Scientist: How does a nanobody grip a site where oily side chains lie among charged and polar ones? The target is a YfiR family protein from Nitrospira sp.

Target sequence: MTVSAYAARPLELEIKASFLYHFTQFLQWPSSKLSDNTEPMRICLMAPDYFSDIFEQMIQGKTQGGHSFLTVRNPSPKNVQGCHLIFFDQGYSSQWSHIRQLLGTEAILTVGETDGFLHSGGMIQFFLEMQKFRFAINPEVIKARDLVVSSKLLRLAKIVTNPP

Starting nanobody: QVQLQESGGGLVQAGGSLRLSCAASGNNFSIFYGGWYRQAPGKEREFVAGIDFDGVTFYADSVKGRFTISRDNAKNTVYLQMNSLKPEDTAVYYCAVLAISRRNPTDFLPYWGQGTQVTVSS

Backbone model:
């Protein structure tokens, strides 16, 4: 029986979804971006529907600091500045190259999967190394956008800094 | 290396209950994420329930309110309490674990159990 890439690696999708949820819990947004409990945290997913379905199931009924979640699937480039987190699936790396210029100075957590995501100004990158799932964080970029990251998350990550 | 041992499957009448267990054994690891998946004959494997390292739980819509996932960190064991079982819950149930190395806490490794049969008769 031939198993699709999704069916062969279902745990990877749930793992990525779980990490995205936990990124919302281990980072703090400035009050200028997320100011009161009536405003939802906007999680933007540049991803196929099967991944977004998994993520929405995982966050159902959950909050971040009292904020409900609003999932935005494949937002148009003109709408991305409203995101609190934006995720770029493996197949959406070309959209990252275009959209990164549109994010401005907003406190938006960027998460991607392609090689060079951090090198091009991304904040968190998933990767596979010797069959181990890992993620890397550039704390300098995160801090530059007025986001505060927990040391608990940093201990789980490969730390990347800008080259000299 | 981590090894998973599932138990608790079997035959039960509709409306009944079963409790599945997934015991993880090995050295120098902890469970970062534990989950239950199921596969009925002729269907794709589907997510049932998950629990992460903080104890935050996740459920498929089809089992929400009827199934409860839990974990015992001292025993490295993940449980699935299945109540109000229906014939459509009949499937092979697989445990899956994402283990984190205590020596290298940036390393996350996936493991799968062999599966346990759950059959719900009407």
């Amino acid at each position: 029986m031939t198993v699709s890439a999704y069916a062969a690696r279902p745990l990877e999708l749930e793992i990525k979804a779980s990490f995205l949820y936990h990124f919302t819990q281990f980072l703090q947004w400035p009050s200028s971006k997320l100011s009161d409990n009536t405003e939802p945290m906007r999680i933007c997913l540049m991803a196929p529907d099967y991944f977004s379905d998994i993520f929405e199931q995982m966050i159902q009924g959950k909050t971040q600091g009292g904020h409900s979640f609003l999932t935005v699937r494949n937002p148009s480039p003109k709408n991305v500045q409203g995101c609190h987190l934006i995720f770029f699936d493996q197949g959406y790396s070309s959209q990252w190259s275009h959209i990164r210029q549109l994010l401005g100075t907003e406190a938006i957590l960027t998460v991607g999967e392609t090689d060079g995501f951090l090198h091009s100004g991304g904040m968190i990158q998933f990767f596979l190394e010797m069959q181990k799932f890992r993620f890397a964080i550039n704390p300098e970029v995160i801090k530059a956008r007025d986001l505060v990251v927990s040391s608990k998350l940093l201990r789980l990550a490969k730390i990347v800094t800008n080259p000299p | 290396q981590v090894q998973l041992q599932e138990s608790g499957g079997g035959l039960v009448q509709a409306g009944g209950s079963l409790r599945l267990s997934c015991a993880a054994s090995g050295n120098n690891f902890s469970i970062f994420y534990g989950g239950w998946y199921r596969q009925a004959p002729g269907k794709e494997r589907e997510f049932v329930a998950g629990i992460d390292f903080d104890g935050v739980t996740f459920y498929a819509d089809s089992v929400k309110g009827r199934f409860t996932i839990s974990r015992d960190n001292a025993k490295n064991t993940v449980y699935l309490q299945m109540n109000s079982l229906k014939p459509e819950d009949t499937a092979v149930y697989y445990c899956a674990v994402l283990a984190i190395s205590r020596r290298n806490p940036t390393d996350f490794l996936p493991y799968w159990g062999q599966g346990t049969q759950v059959t719900v008769s009407s």

Colleague: It has to cover hydrophobic surface while giving the polar groups suitable partners. The structures and outcomes here all come from computation, with no experimental test. Numbering is sequential along each chain, not by an antibody scheme.

Scientist: What does F108L do in the binder's CDR3?

Colleague: It is predicted to bind far worse. F108 nestles against the target's F19, F133, F135 and L156. Leucine keeps the backbone hydrogen bond to F133 but loses F135 and L156, suggesting it underfills this largely aromatic pocket.

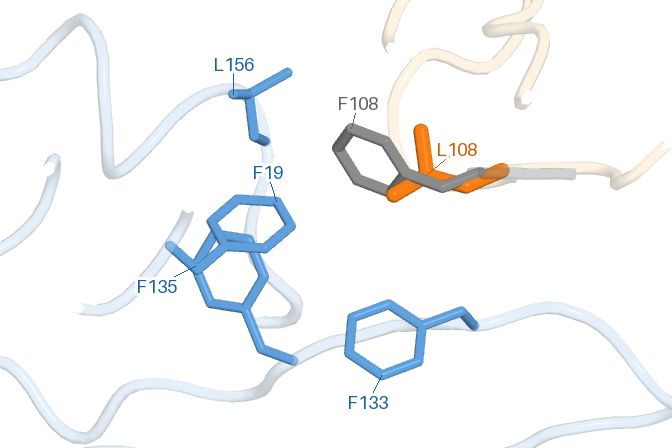
F108L beside target F19, F133, F135 and L156, with the old side chain gray, the new one orange and the target blue. Here and below, any dashes link polar atoms that lie close in one sampled model; the text follows the consensus of the predictions, so the two can differ.

Scientist: And D107R, next door?

Colleague: That variant is predicted to bind worse. D107 forms salt bridges with the target's K132 and R134. Arginine finds target E129 instead, but brings positive charge near both former partners, which probably outweighs the gain.

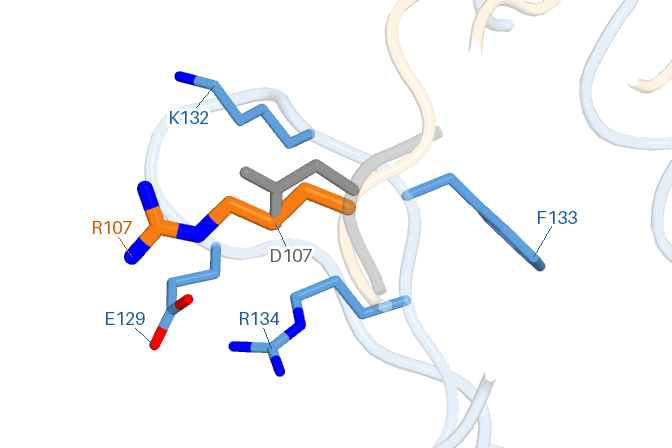
D107R with target E129, K132 and R134.

Scientist: What about T106L in the same loop?

Colleague: Predicted binding is worse. Both side chains rest on the target's L156 and A157, and the variant adds a backbone hydrogen bond to R134, so the contacts don't explain the decline.

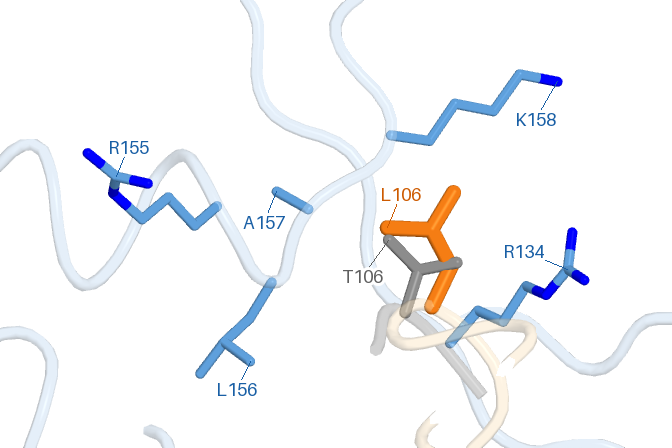
T106L with target R134, L156 and A157.

Scientist: How does D52E fare in CDR2?

Colleague: It is predicted to bind about as well as the parent sequence. The longer acid still touches the target's H22 but shifts its hydrogen bond from there to S18, while binder D54 takes over bonding to H22.

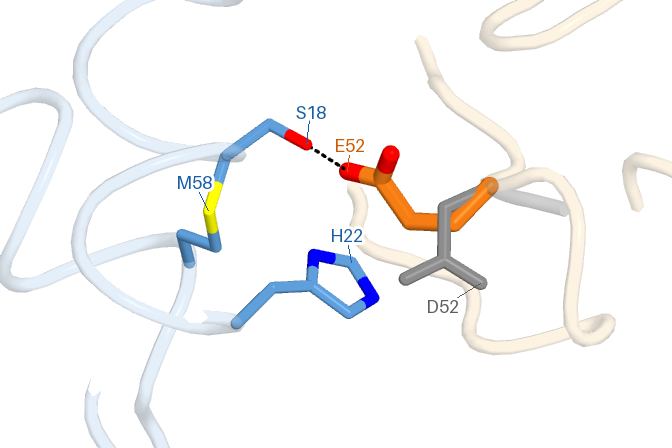
D52E with target S18 and H22.

Scientist: Back in CDR3, L98A?

Colleague: The prediction is worse binding. Alanine still meets the target's I15, though presumably with less hydrophobic surface. Elsewhere, binder W112 loses target L11, while binder Y33 gains contact with E14.

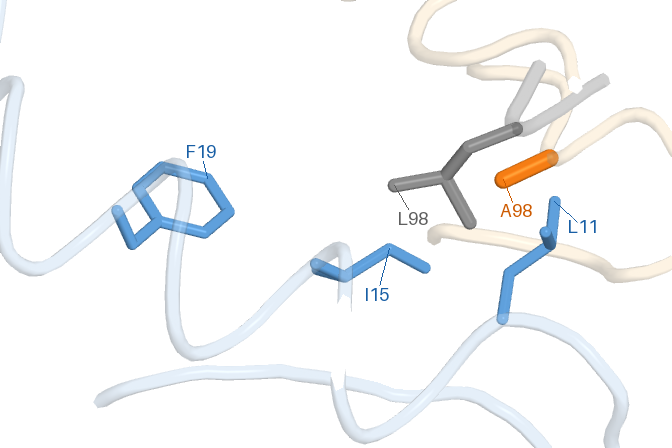
L98A with target L11, I15 and F19.

Scientist: What happens with F108M?

Colleague: It is predicted to bind worse, though by less than F108L. Methionine reaches all four pocket residues and keeps the backbone bond. A flexible chain probably fits those aromatic neighbours less snugly than a flat ring.

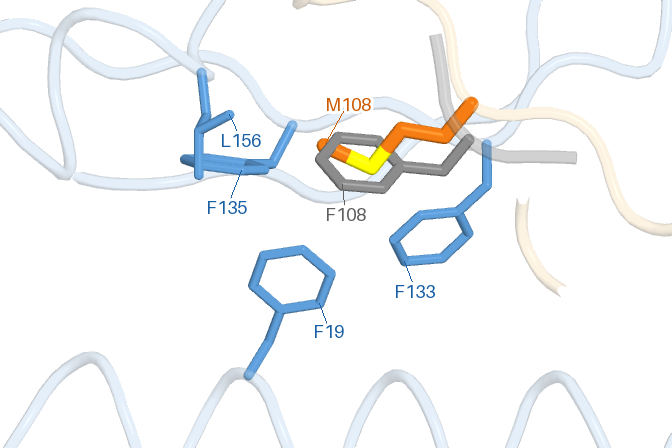
F108M with target F19, F133, F135 and L156.

Scientist: And N104R, also in CDR3?

Colleague: Predicted binding hardly changes. N104 has no lasting contact with the target. Arginine comes near the positive K132 and R134 but, unlike the mutation at 107, sacrifices no salt bridge.

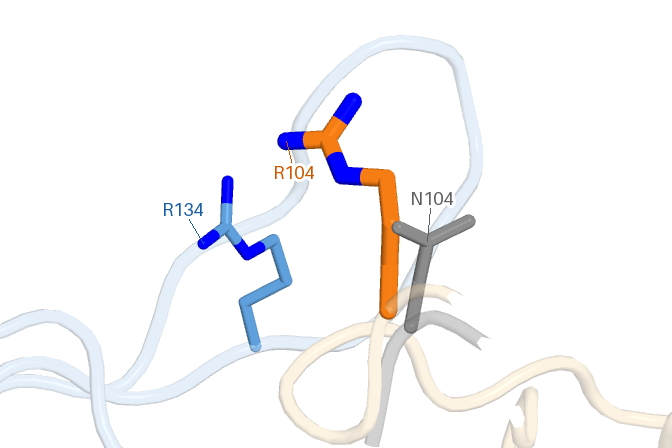
N104R near target R134.

Scientist: What of Y59S in CDR2?

Colleague: The variant is predicted to bind much like the parent sequence. Either residue only grazes the target's Q57, so the ring seems to contribute little.

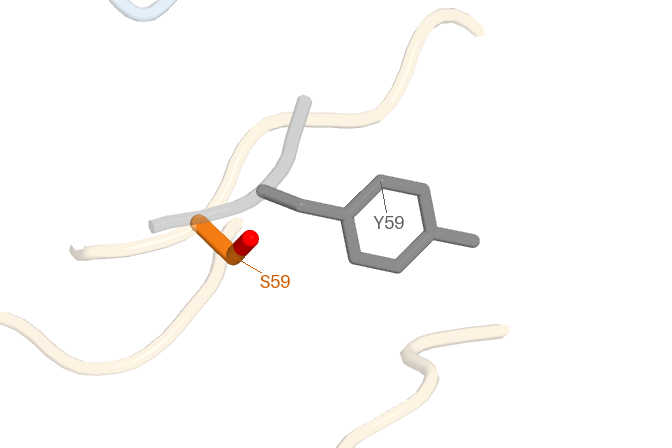
Y59S, with no target residue near enough to draw.

Scientist: And V56L nearby?

Colleague: Predicted binding stays level. Leucine keeps valine's contacts with the target's Y21 and K62 and adds M58, while binder F58 gains target E14. Binder T57 loses its backbone hydrogen bond to K62, so the effects may cancel.

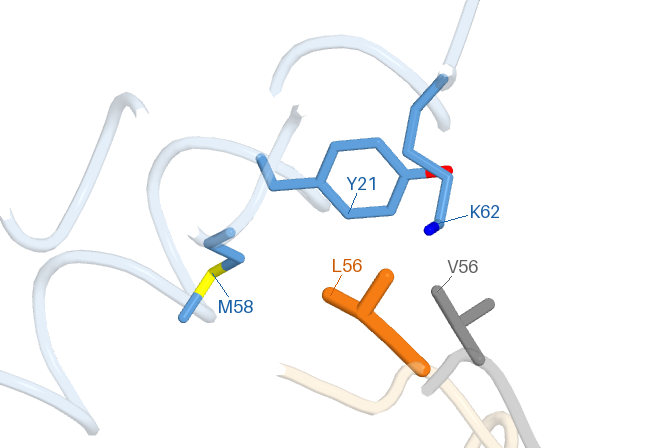
V56L with target Y21, M58 and K62.

Scientist: How about F108T?

Colleague: It is predicted to bind far worse. The modelled complex is too uncertain to assign contacts, but small, polar threonine is presumably a poor substitute for a ring in that hydrophobic pocket.

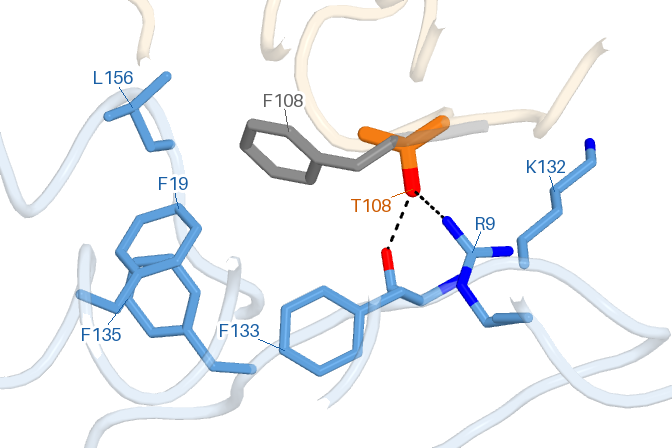
F108T with target F19, F133, F135 and L156.

Scientist: In CDR1, what does F32W do?

Colleague: This variant is predicted to bind better and becomes the parent sequence. Tryptophan lies against the target's F19 and L156, just as phenylalanine does. Its broader ring may cover them more fully.

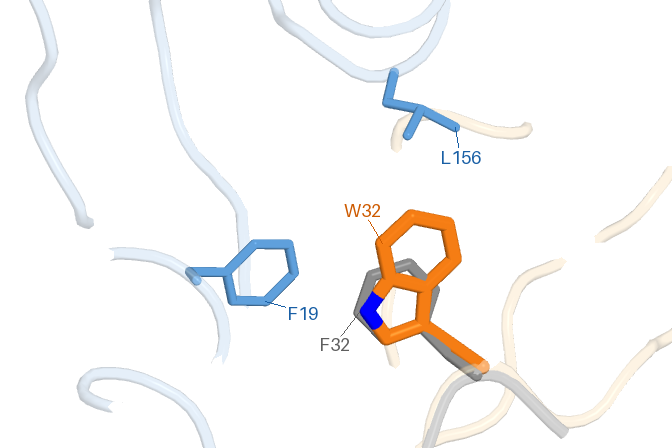
F32W with target F19 and L156.

Scientist: And D52N on that background?

Colleague: Better binding is predicted, so the parent sequence now carries F32W/D52N. Asparagine stays against the target's H22 but hydrogen bonds to S18, leaving binder D54 to bond with H22. D52E makes the same rearrangement without benefit, so shedding the negative charge may be what helps, although the backgrounds differ.

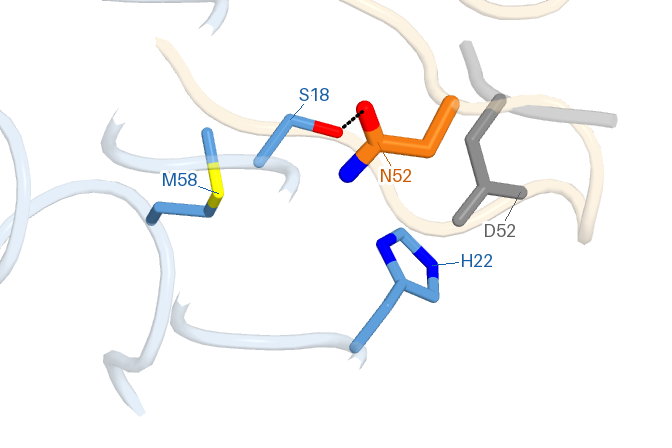
D52N with target S18 and H22.

Scientist: What about its neighbour, F53L?

Colleague: That one is predicted to bind worse. F53 leans on the target's H22 and F26, whereas leucine holds neither. Binder N52 and D54 also lose contacts with H22, suggesting the ring steadies this stretch of CDR2.

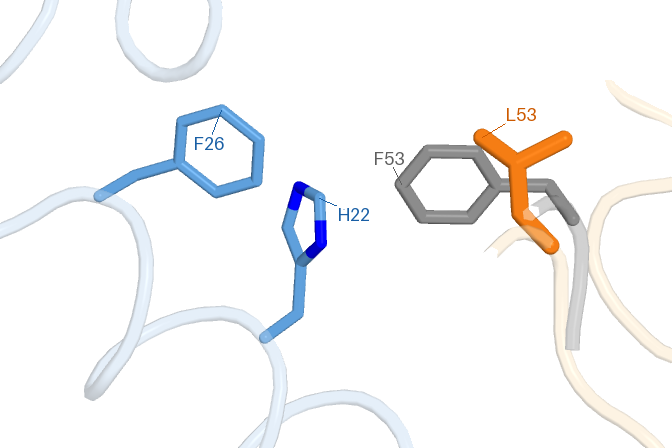
F53L with target H22 and F26.

Scientist: One position along, D54N?

Colleague: Predicted binding is far worse. D54 hydrogen bonds to the target's H22, which asparagine merely brushes. The two are nearly the same size, so the carboxylate seems important, perhaps as a stronger acceptor for the histidine.

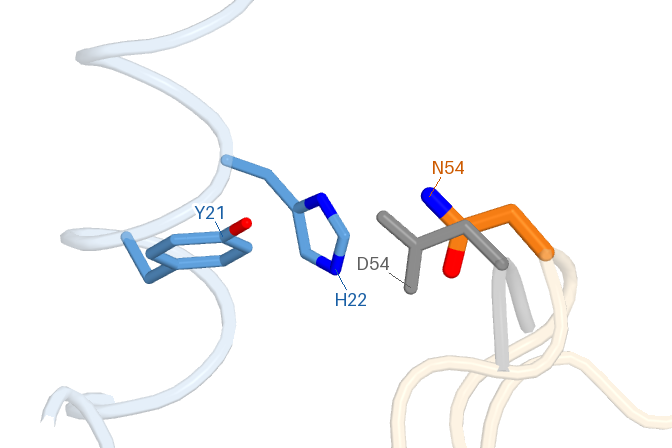
D54N with target Y21 and H22.

Scientist: How does F58L fare in CDR2?

Colleague: It is predicted to bind better and joins the parent sequence. Leucine keeps the target's M58 and trades E14 for Q57. Binder Y59 gains a backbone hydrogen bond to Q57 and binder L98 reaches F133, although binder K64 loses its bond to Q60. The smaller side chain may let the surfaces settle closer.

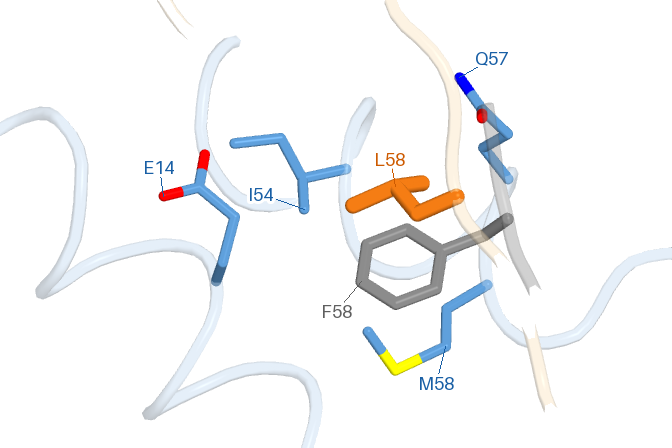
F58L with target E14, Q57 and M58.

Scientist: And D54Y?

Colleague: The variant is predicted to bind far worse. Tyrosine leaves the target's H22 for Q57, M58 and K62, hydrogen bonding to K62 and the M58 backbone. Meanwhile binder F53 loses H22 and F26, and binder Y37 no longer packs against E14. The new contacts apparently cannot compensate for a disturbed pose.

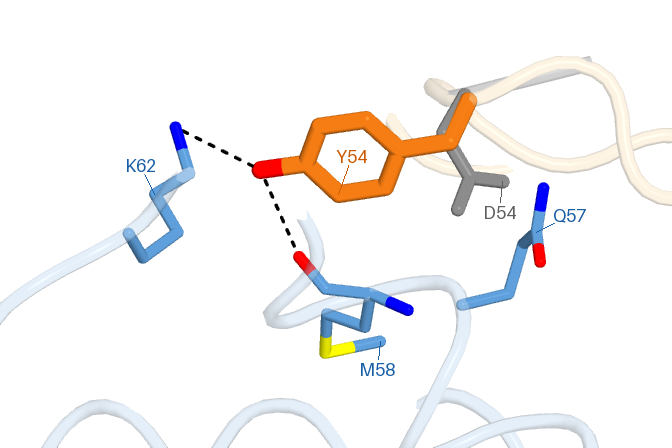
D54Y with target Q57, M58 and K62, the old binder overlaid on the new pose.

Scientist: Which design comes out best overall?

Colleague: F32W/D52N/F58L, which is predicted to bind far better than the starting nanobody, with a confidently modelled interface.

Final sequence: QVQLQESGGGLVQAGGSLRLSCAASGNNFSIWYGGWYRQAPGKEREFVAGINFDGVTLYADSVKGRFTISRDNAKNTVYLQMNSLKPEDTAVYYCAVLAISRRNPTDFLPYWGQGTQVTVSS

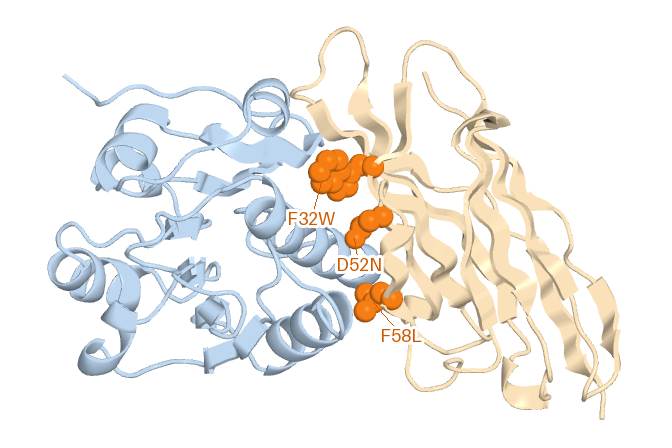
The final complex, with the target pale blue, the binder pale orange and the mutated side chains as orange spheres.

Scientist: So what does this target want from a binder?

Colleague: The predictions favor hydrophobic anchors flanked by well-placed acids. Binder F108 fills the pocket formed by target F19, F133, F135 and L156, while W32 covers F19 and L156, and F53 meets H22 and F26. Leucine suits binder position 98, against I15, and position 58, against Q57 and M58. Binder Y33, Y37 and W112 gather around target L11, though no variant changes them.

Among the binder's polar residues, the predictions favor aspartate at 107 for K132 and R134, aspartate at 54 for H22, neutral asparagine at 52 for S18, and threonine over leucine at 106. Positions 56, 59 and 104 tolerate the mutations tried. Avoid replacing the rings at 53 and 108 with nonaromatic side chains, trimming L98, reversing the charge at 107 or giving up the acid at 54.